Q: The target is a DUF6455 domain-containing protein from Roseibium: MGWIDRMNERAALMGRMLETIDAMDPEQQGHSLARGLRTASGNCMNCKNAEACARWLDEHPEGTGMAPEICLNRTLFASWKKN

The starting minibinder is: SIEEILEEFKRKFKELAKNGSEEEVIEAIKELKEVLLEYADKEEVKEALEFTIGLAKQDPKIALKLAADYIDYFYEKIASQ

A: All structures and binding changes here are computed predictions, not measurements.

Q: I only have budget for designs predicted to improve binding. Does the binder with I62V and D69I qualify?

A: It doesn't; predicted binding drops sharply. Binder I62 originally rests against target L37, and binder D69 forms a salt bridge with target R38. The design has no reliable pose, but shortening one side chain and removing the other's charge could both contribute.

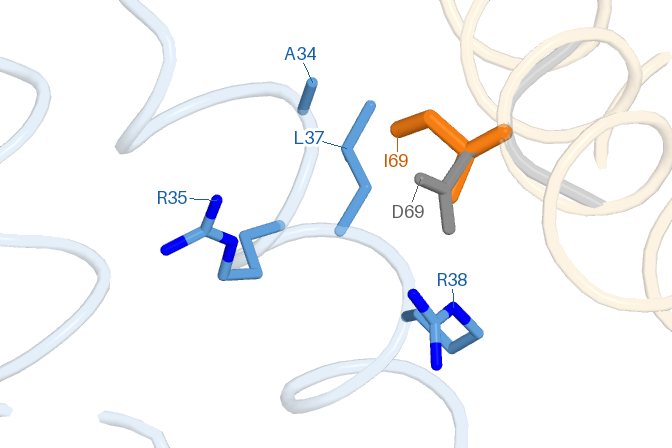
D69I is overlaid on the earlier pose, with the old side chain gray, the new one orange, and target A34, R35, L37 and R38 blue. Each close-up shows one of several predicted models, with close polar atoms joined by dashes; only those that persist from model to model count as bonds in the text.

Q: Is predicted binding preserved with K61R and D69K?

A: No, it's greatly reduced, so the starting binder remains the template, our best design so far. Binder K61 only grazes target P26, whereas D69K puts a positive charge where an acid pairs with target R38. Repulsion is plausible, though there is no dependable pose to inspect.

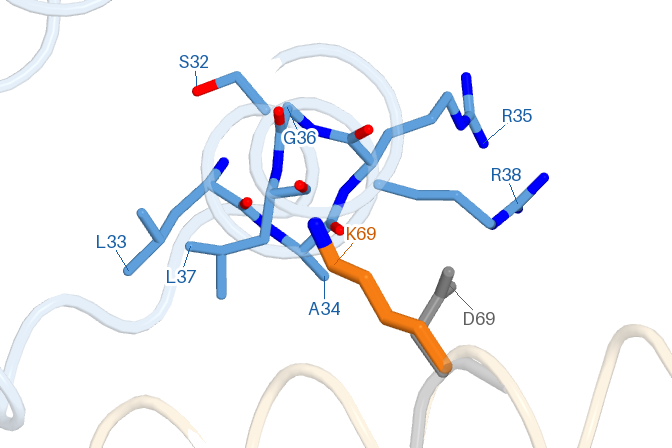
D69K is overlaid on the earlier pose near target A34, R35 and R38.

Q: Are K46Q and G54M together expected to enhance or reduce affinity?

A: They're expected to reduce it substantially. Binder position 46 loses its contact with target W3. The methionine lies against target N8, where glycine's backbone had made a hydrogen bond, and contacts with target I4, C44 and M45 disappear. Either substitution could be responsible.

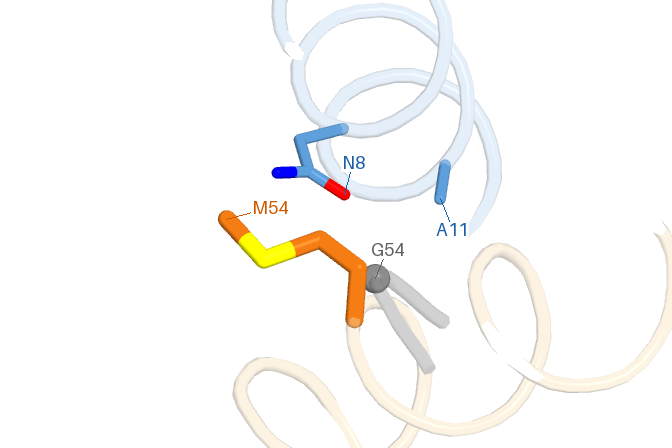
G54M is shown with target N8 and A11.

Q: Does E50Q earn a place in my budget?

A: It does; predicted binding goes up, and this becomes the template. On binder helix 3, glutamine keeps glutamate's contacts with target W3 and I4, adds M7, and hydrogen-bonds to N8. A neutral amide probably suits this largely nonpolar patch better, and it can donate a hydrogen bond as well as accept one.

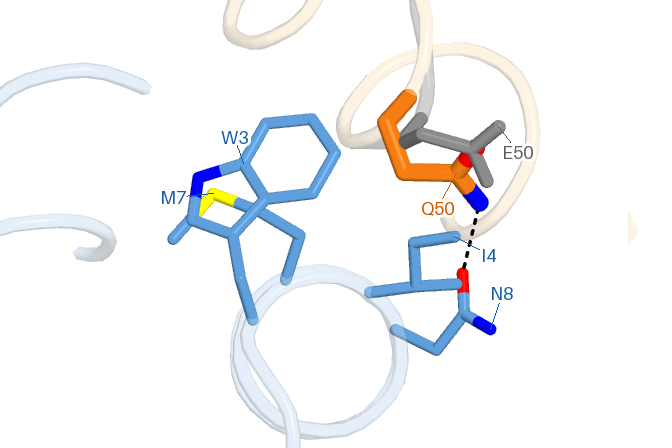
E50Q is shown with target W3, I4, M7 and N8.

Q: Does modelled binding hold up with G54I and L66D?

A: No, it falls steeply, and no reliable pose emerges. In the template, G54 brushes target N8 and A11, while L66 on binder helix 4 nestles against target L37 and R38. A short, charged aspartate may replace that packing poorly, though this design cannot separate the two effects.

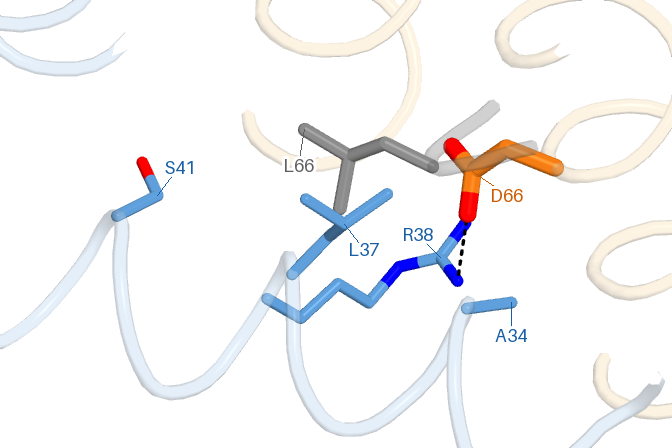
L66D is shown with target A34, L37, R38 and S41.

Q: Is G54M alone expected to be affinity-enhancing or affinity-reducing?

A: It's expected to be strongly reducing. Methionine presses against target N8, which glycine hardly reaches, but binder Q50 loses target W3 and I4, and binder E47 loses target M45. This long side chain seems to gain its contact by disturbing others along helix 3.

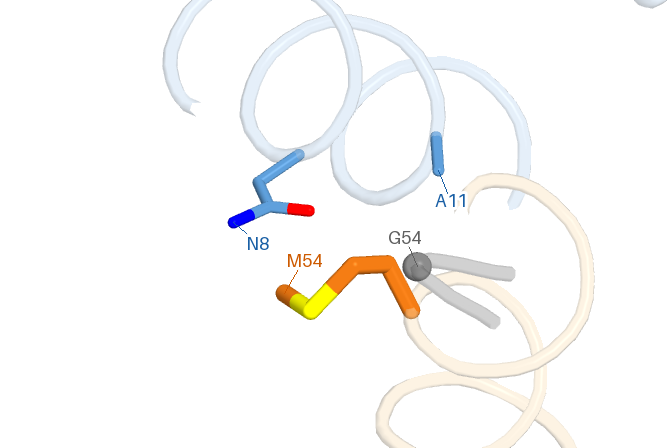
G54M is shown beside target N8 and A11.

Q: Would K46W with K65N qualify for my budget?

A: It wouldn't; predicted binding goes down. Tryptophan keeps target W3 and adds I4. However, binder K65 hydrogen-bonds to target Q29 and touches L33, whereas the shorter asparagine only skims target A34 and L37. Elsewhere, binder Q50 loses target W3, and binder D59 comes close to target E19, a like charge. Together these changes may outweigh the added packing.

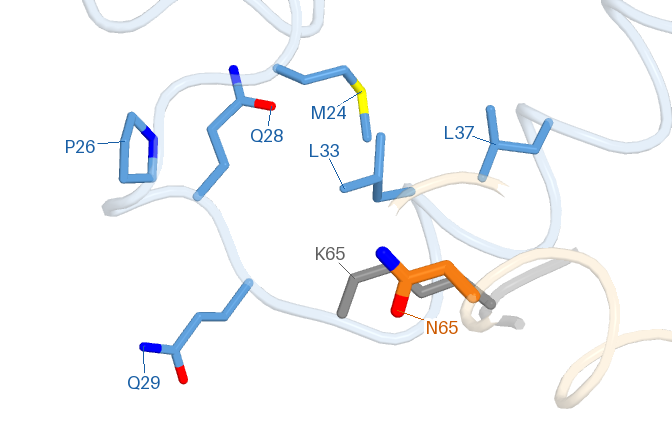
K65N is shown with target residues including Q29, L33 and L37.

Q: Is predicted binding preserved with K46R and D69E?

A: It's preserved and improved, so both enter the template. Arginine sits against target W3 as lysine did. Glutamate keeps aspartate's contact with target A34 and its salt bridge to R38, and adds a bridge to R35, although binder E47 loses target M45. The acid's longer reach is an appealing explanation, but neither substitution appears alone.

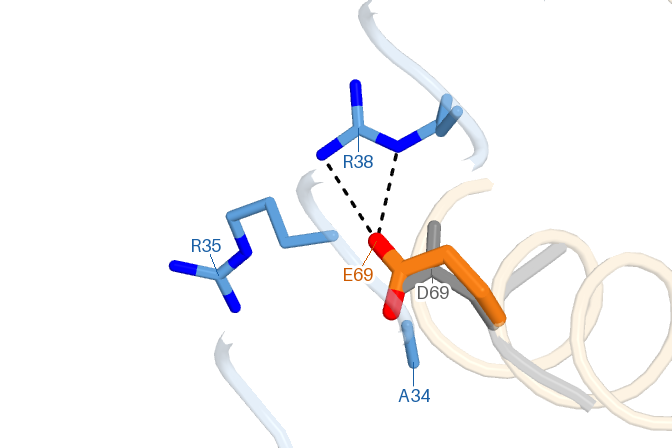
D69E is shown with target A34, R35 and R38.

Q: Which way are D59H and I62R expected to move affinity?

A: The prediction is upward, and both carry forward. In the binder's loop, D59 has no consistent partner, but histidine contacts target G15, E19 and M24 and hydrogen-bonds to the G15 backbone. Arginine retains isoleucine's packing against target M24 and L37 while hydrogen-bonding to the A23 backbone. These bonds may help, as may removing an acid near target E19.

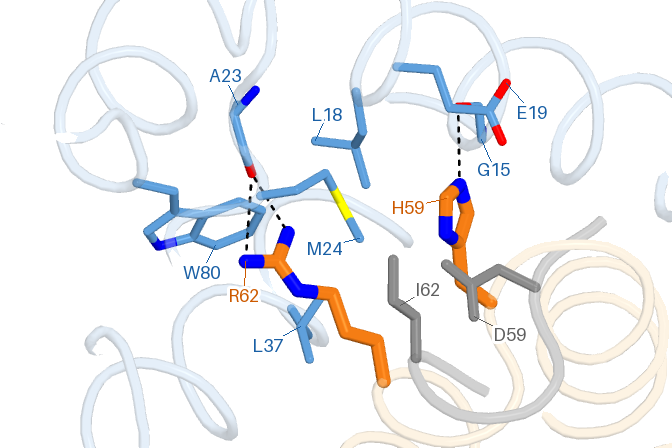
D59H and I62R are shown with target residues including G15, E19, A23, M24 and L37.

Q: Is E47F worth spending on?

A: No; predicted binding is far weaker. Binder E47 only brushes target W3, M7 and M45. Phenylalanine contacts target M7, R10, A11, M14, S41, C44 and M45, but the binder sits differently. That is largely the patch binder F51 occupies in the template, so the new ring may compete for it and upset the arrangement.

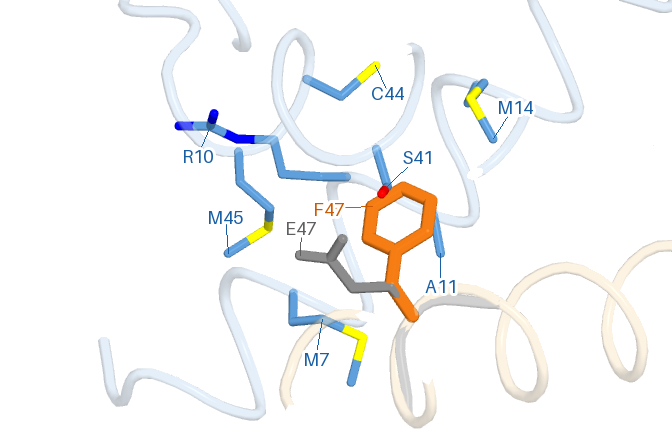
E47F is shown with the old binder overlaid on the new pose, near target M7, R10, M14, C44 and M45.

Q: Does computed binding survive F51Q with Y70D?

A: It's greatly reduced, with no trustworthy pose. Binder F51 normally lies among target R10, A11, M14, S41, C44 and M45, and binder Y70 leans on target R38. Smaller polar side chains probably cannot supply that aromatic packing, though each one's share of the loss is unknown.

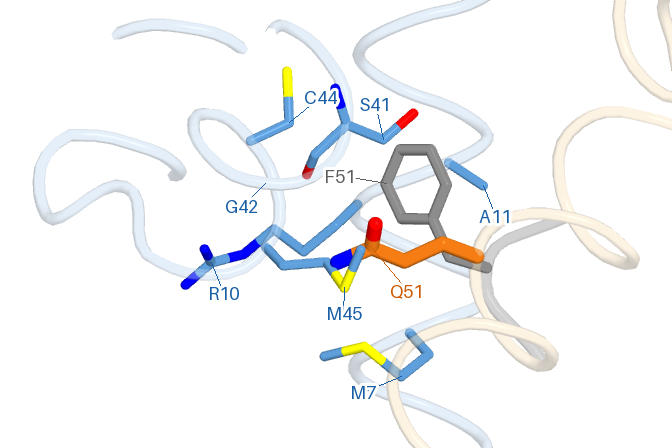
F51Q is overlaid on the earlier pose near target R10, A11, S41, C44 and M45.

Q: Should I expect Q58R and K65I to enhance or reduce affinity?

A: They're expected to enhance it, and both join the template. Arginine keeps glutamine's contact with target G15, adds R16, and forms a salt bridge with E19. Isoleucine trades lysine's contact with target L33 for A34 and L37. Charge pairing and nonpolar packing could both contribute.

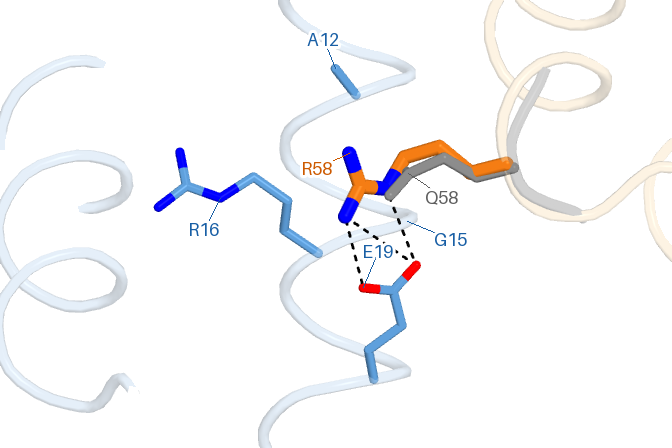
Q58R is shown with target A12, G15, R16 and E19.

Q: Does R46M with R62I make the cut for my budget?

A: It doesn't; modelled binding drops a long way, and the pose changes. Methionine has no steady hold on target W3. Isoleucine cannot make arginine's hydrogen bond to target A23, and it contacts target A11 and M14 instead of M24 and L37. One or both arginines may help position this template.

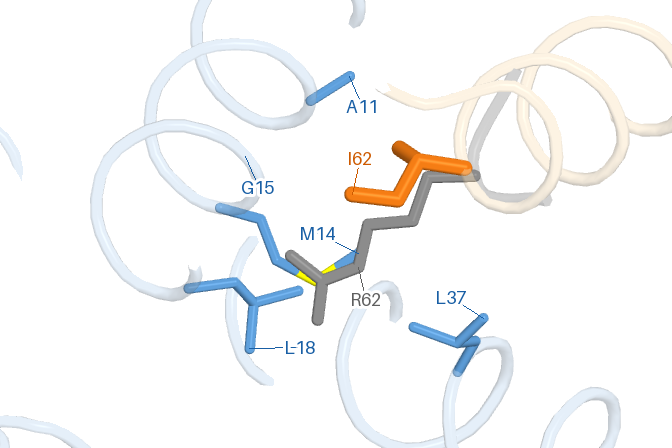
R62I is shown with the old binder overlaid on the new pose, near target A11, M14, L18 and L37.

Q: Is predicted binding preserved in the F51E design?

A: No, it's much reduced, and the binder cannot be placed reliably. This substitution isolates binder F51. It likely costs both the ring's packing and the energy needed to bury a charge beside target M14, C44 and M45.

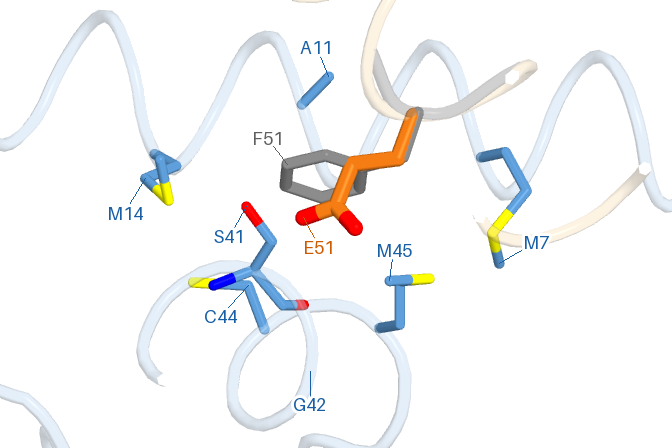
F51E is overlaid on the earlier pose near target A11, M14, S41, C44 and M45.

Q: Is G54I alone expected to be affinity-enhancing or affinity-reducing?

A: It's expected to be neither, so the template keeps glycine. Isoleucine turns glancing contacts with target N8 and A11 into packing, and binder E47 gains target M7, but binder Q50 loses target I4. The changes may roughly cancel. This tolerance points toward L66D in the earlier pairing, although that template was different.

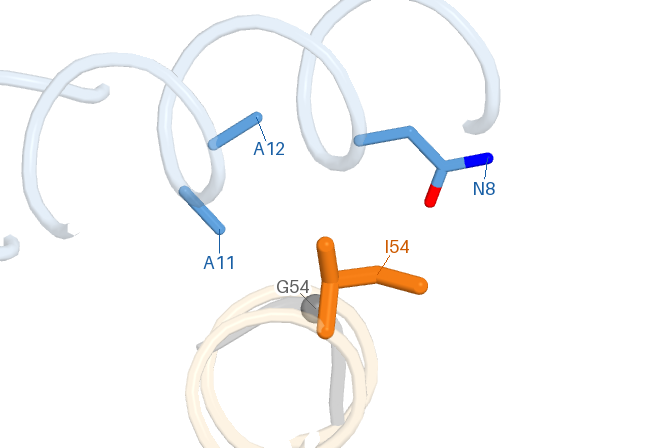
G54I is shown with target N8, A11 and A12.

Q: Can I justify budgeting for R46K with L66Y?

A: No; predicted binding falls sharply. Lysine still touches target W3, and tyrosine still touches target L37 and R38. However, binder E69 loses its salt bridge to target R35, and binder Y70 loses target R38. The bulkier ring may displace its neighbors, but R46K could also matter.

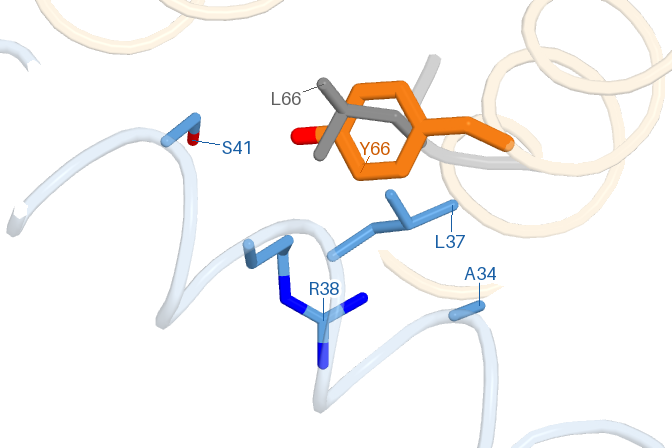
L66Y is shown with target A34, L37, R38 and S41.

Q: Which design comes out best overall?

A: The one carrying K46R, E50Q, Q58R, D59H, I62R, K65I and D69E. It has a confidently modelled interface and is predicted to bind far better than the starting binder. Its sequence is: SIEEILEEFKRKFKELAKNGSEEEVIEAIKELKEVLLEYADKEEVREALQFTIGLAKRHPKRALILAAEYIDYFYEKIASQ

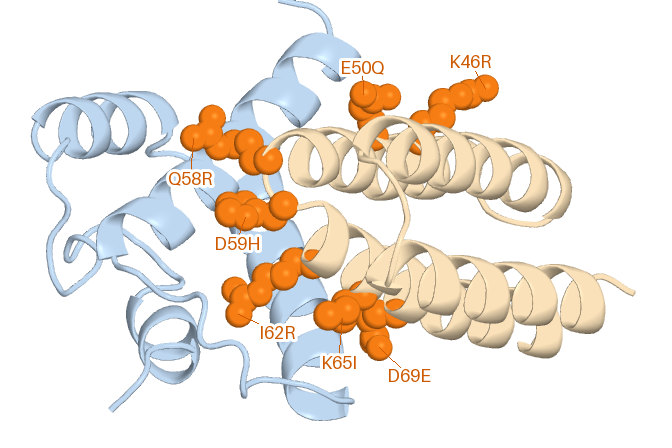
The final complex is shown with the target pale blue, the binder pale orange, and side chains that differ from the start as orange spheres.

Q: What does this target want from a binder?

A: On binder helix 3, the predictions favor phenylalanine at 51 for the patch around target M14, C44 and M45, and a neutral amide at 50 for target W3, I4, M7 and N8. Single substitutions support both choices.

The other preferences rest on paired substitutions. They favor binder arginines at 46, against target W3, and at 58, opposite target E19, with histidine at 59 and arginine at 62 hydrogen-bonding to the target's backbone. Along binder helix 4, they favor aliphatic side chains at 65 and 66 against target L37, and glutamate at 69 bridging target R35 and R38. Binder Y70 and Y73 also rest against that R38.

The predictions argue against an acid at binder position 51, phenylalanine at 47 and methionine at 54, where glycine or isoleucine is tolerated. Less directly, they warn against losing the acid at 69 or placing aspartate or tyrosine at 66. Extra contacts tend to be favored when the rest of the interface stays largely in place.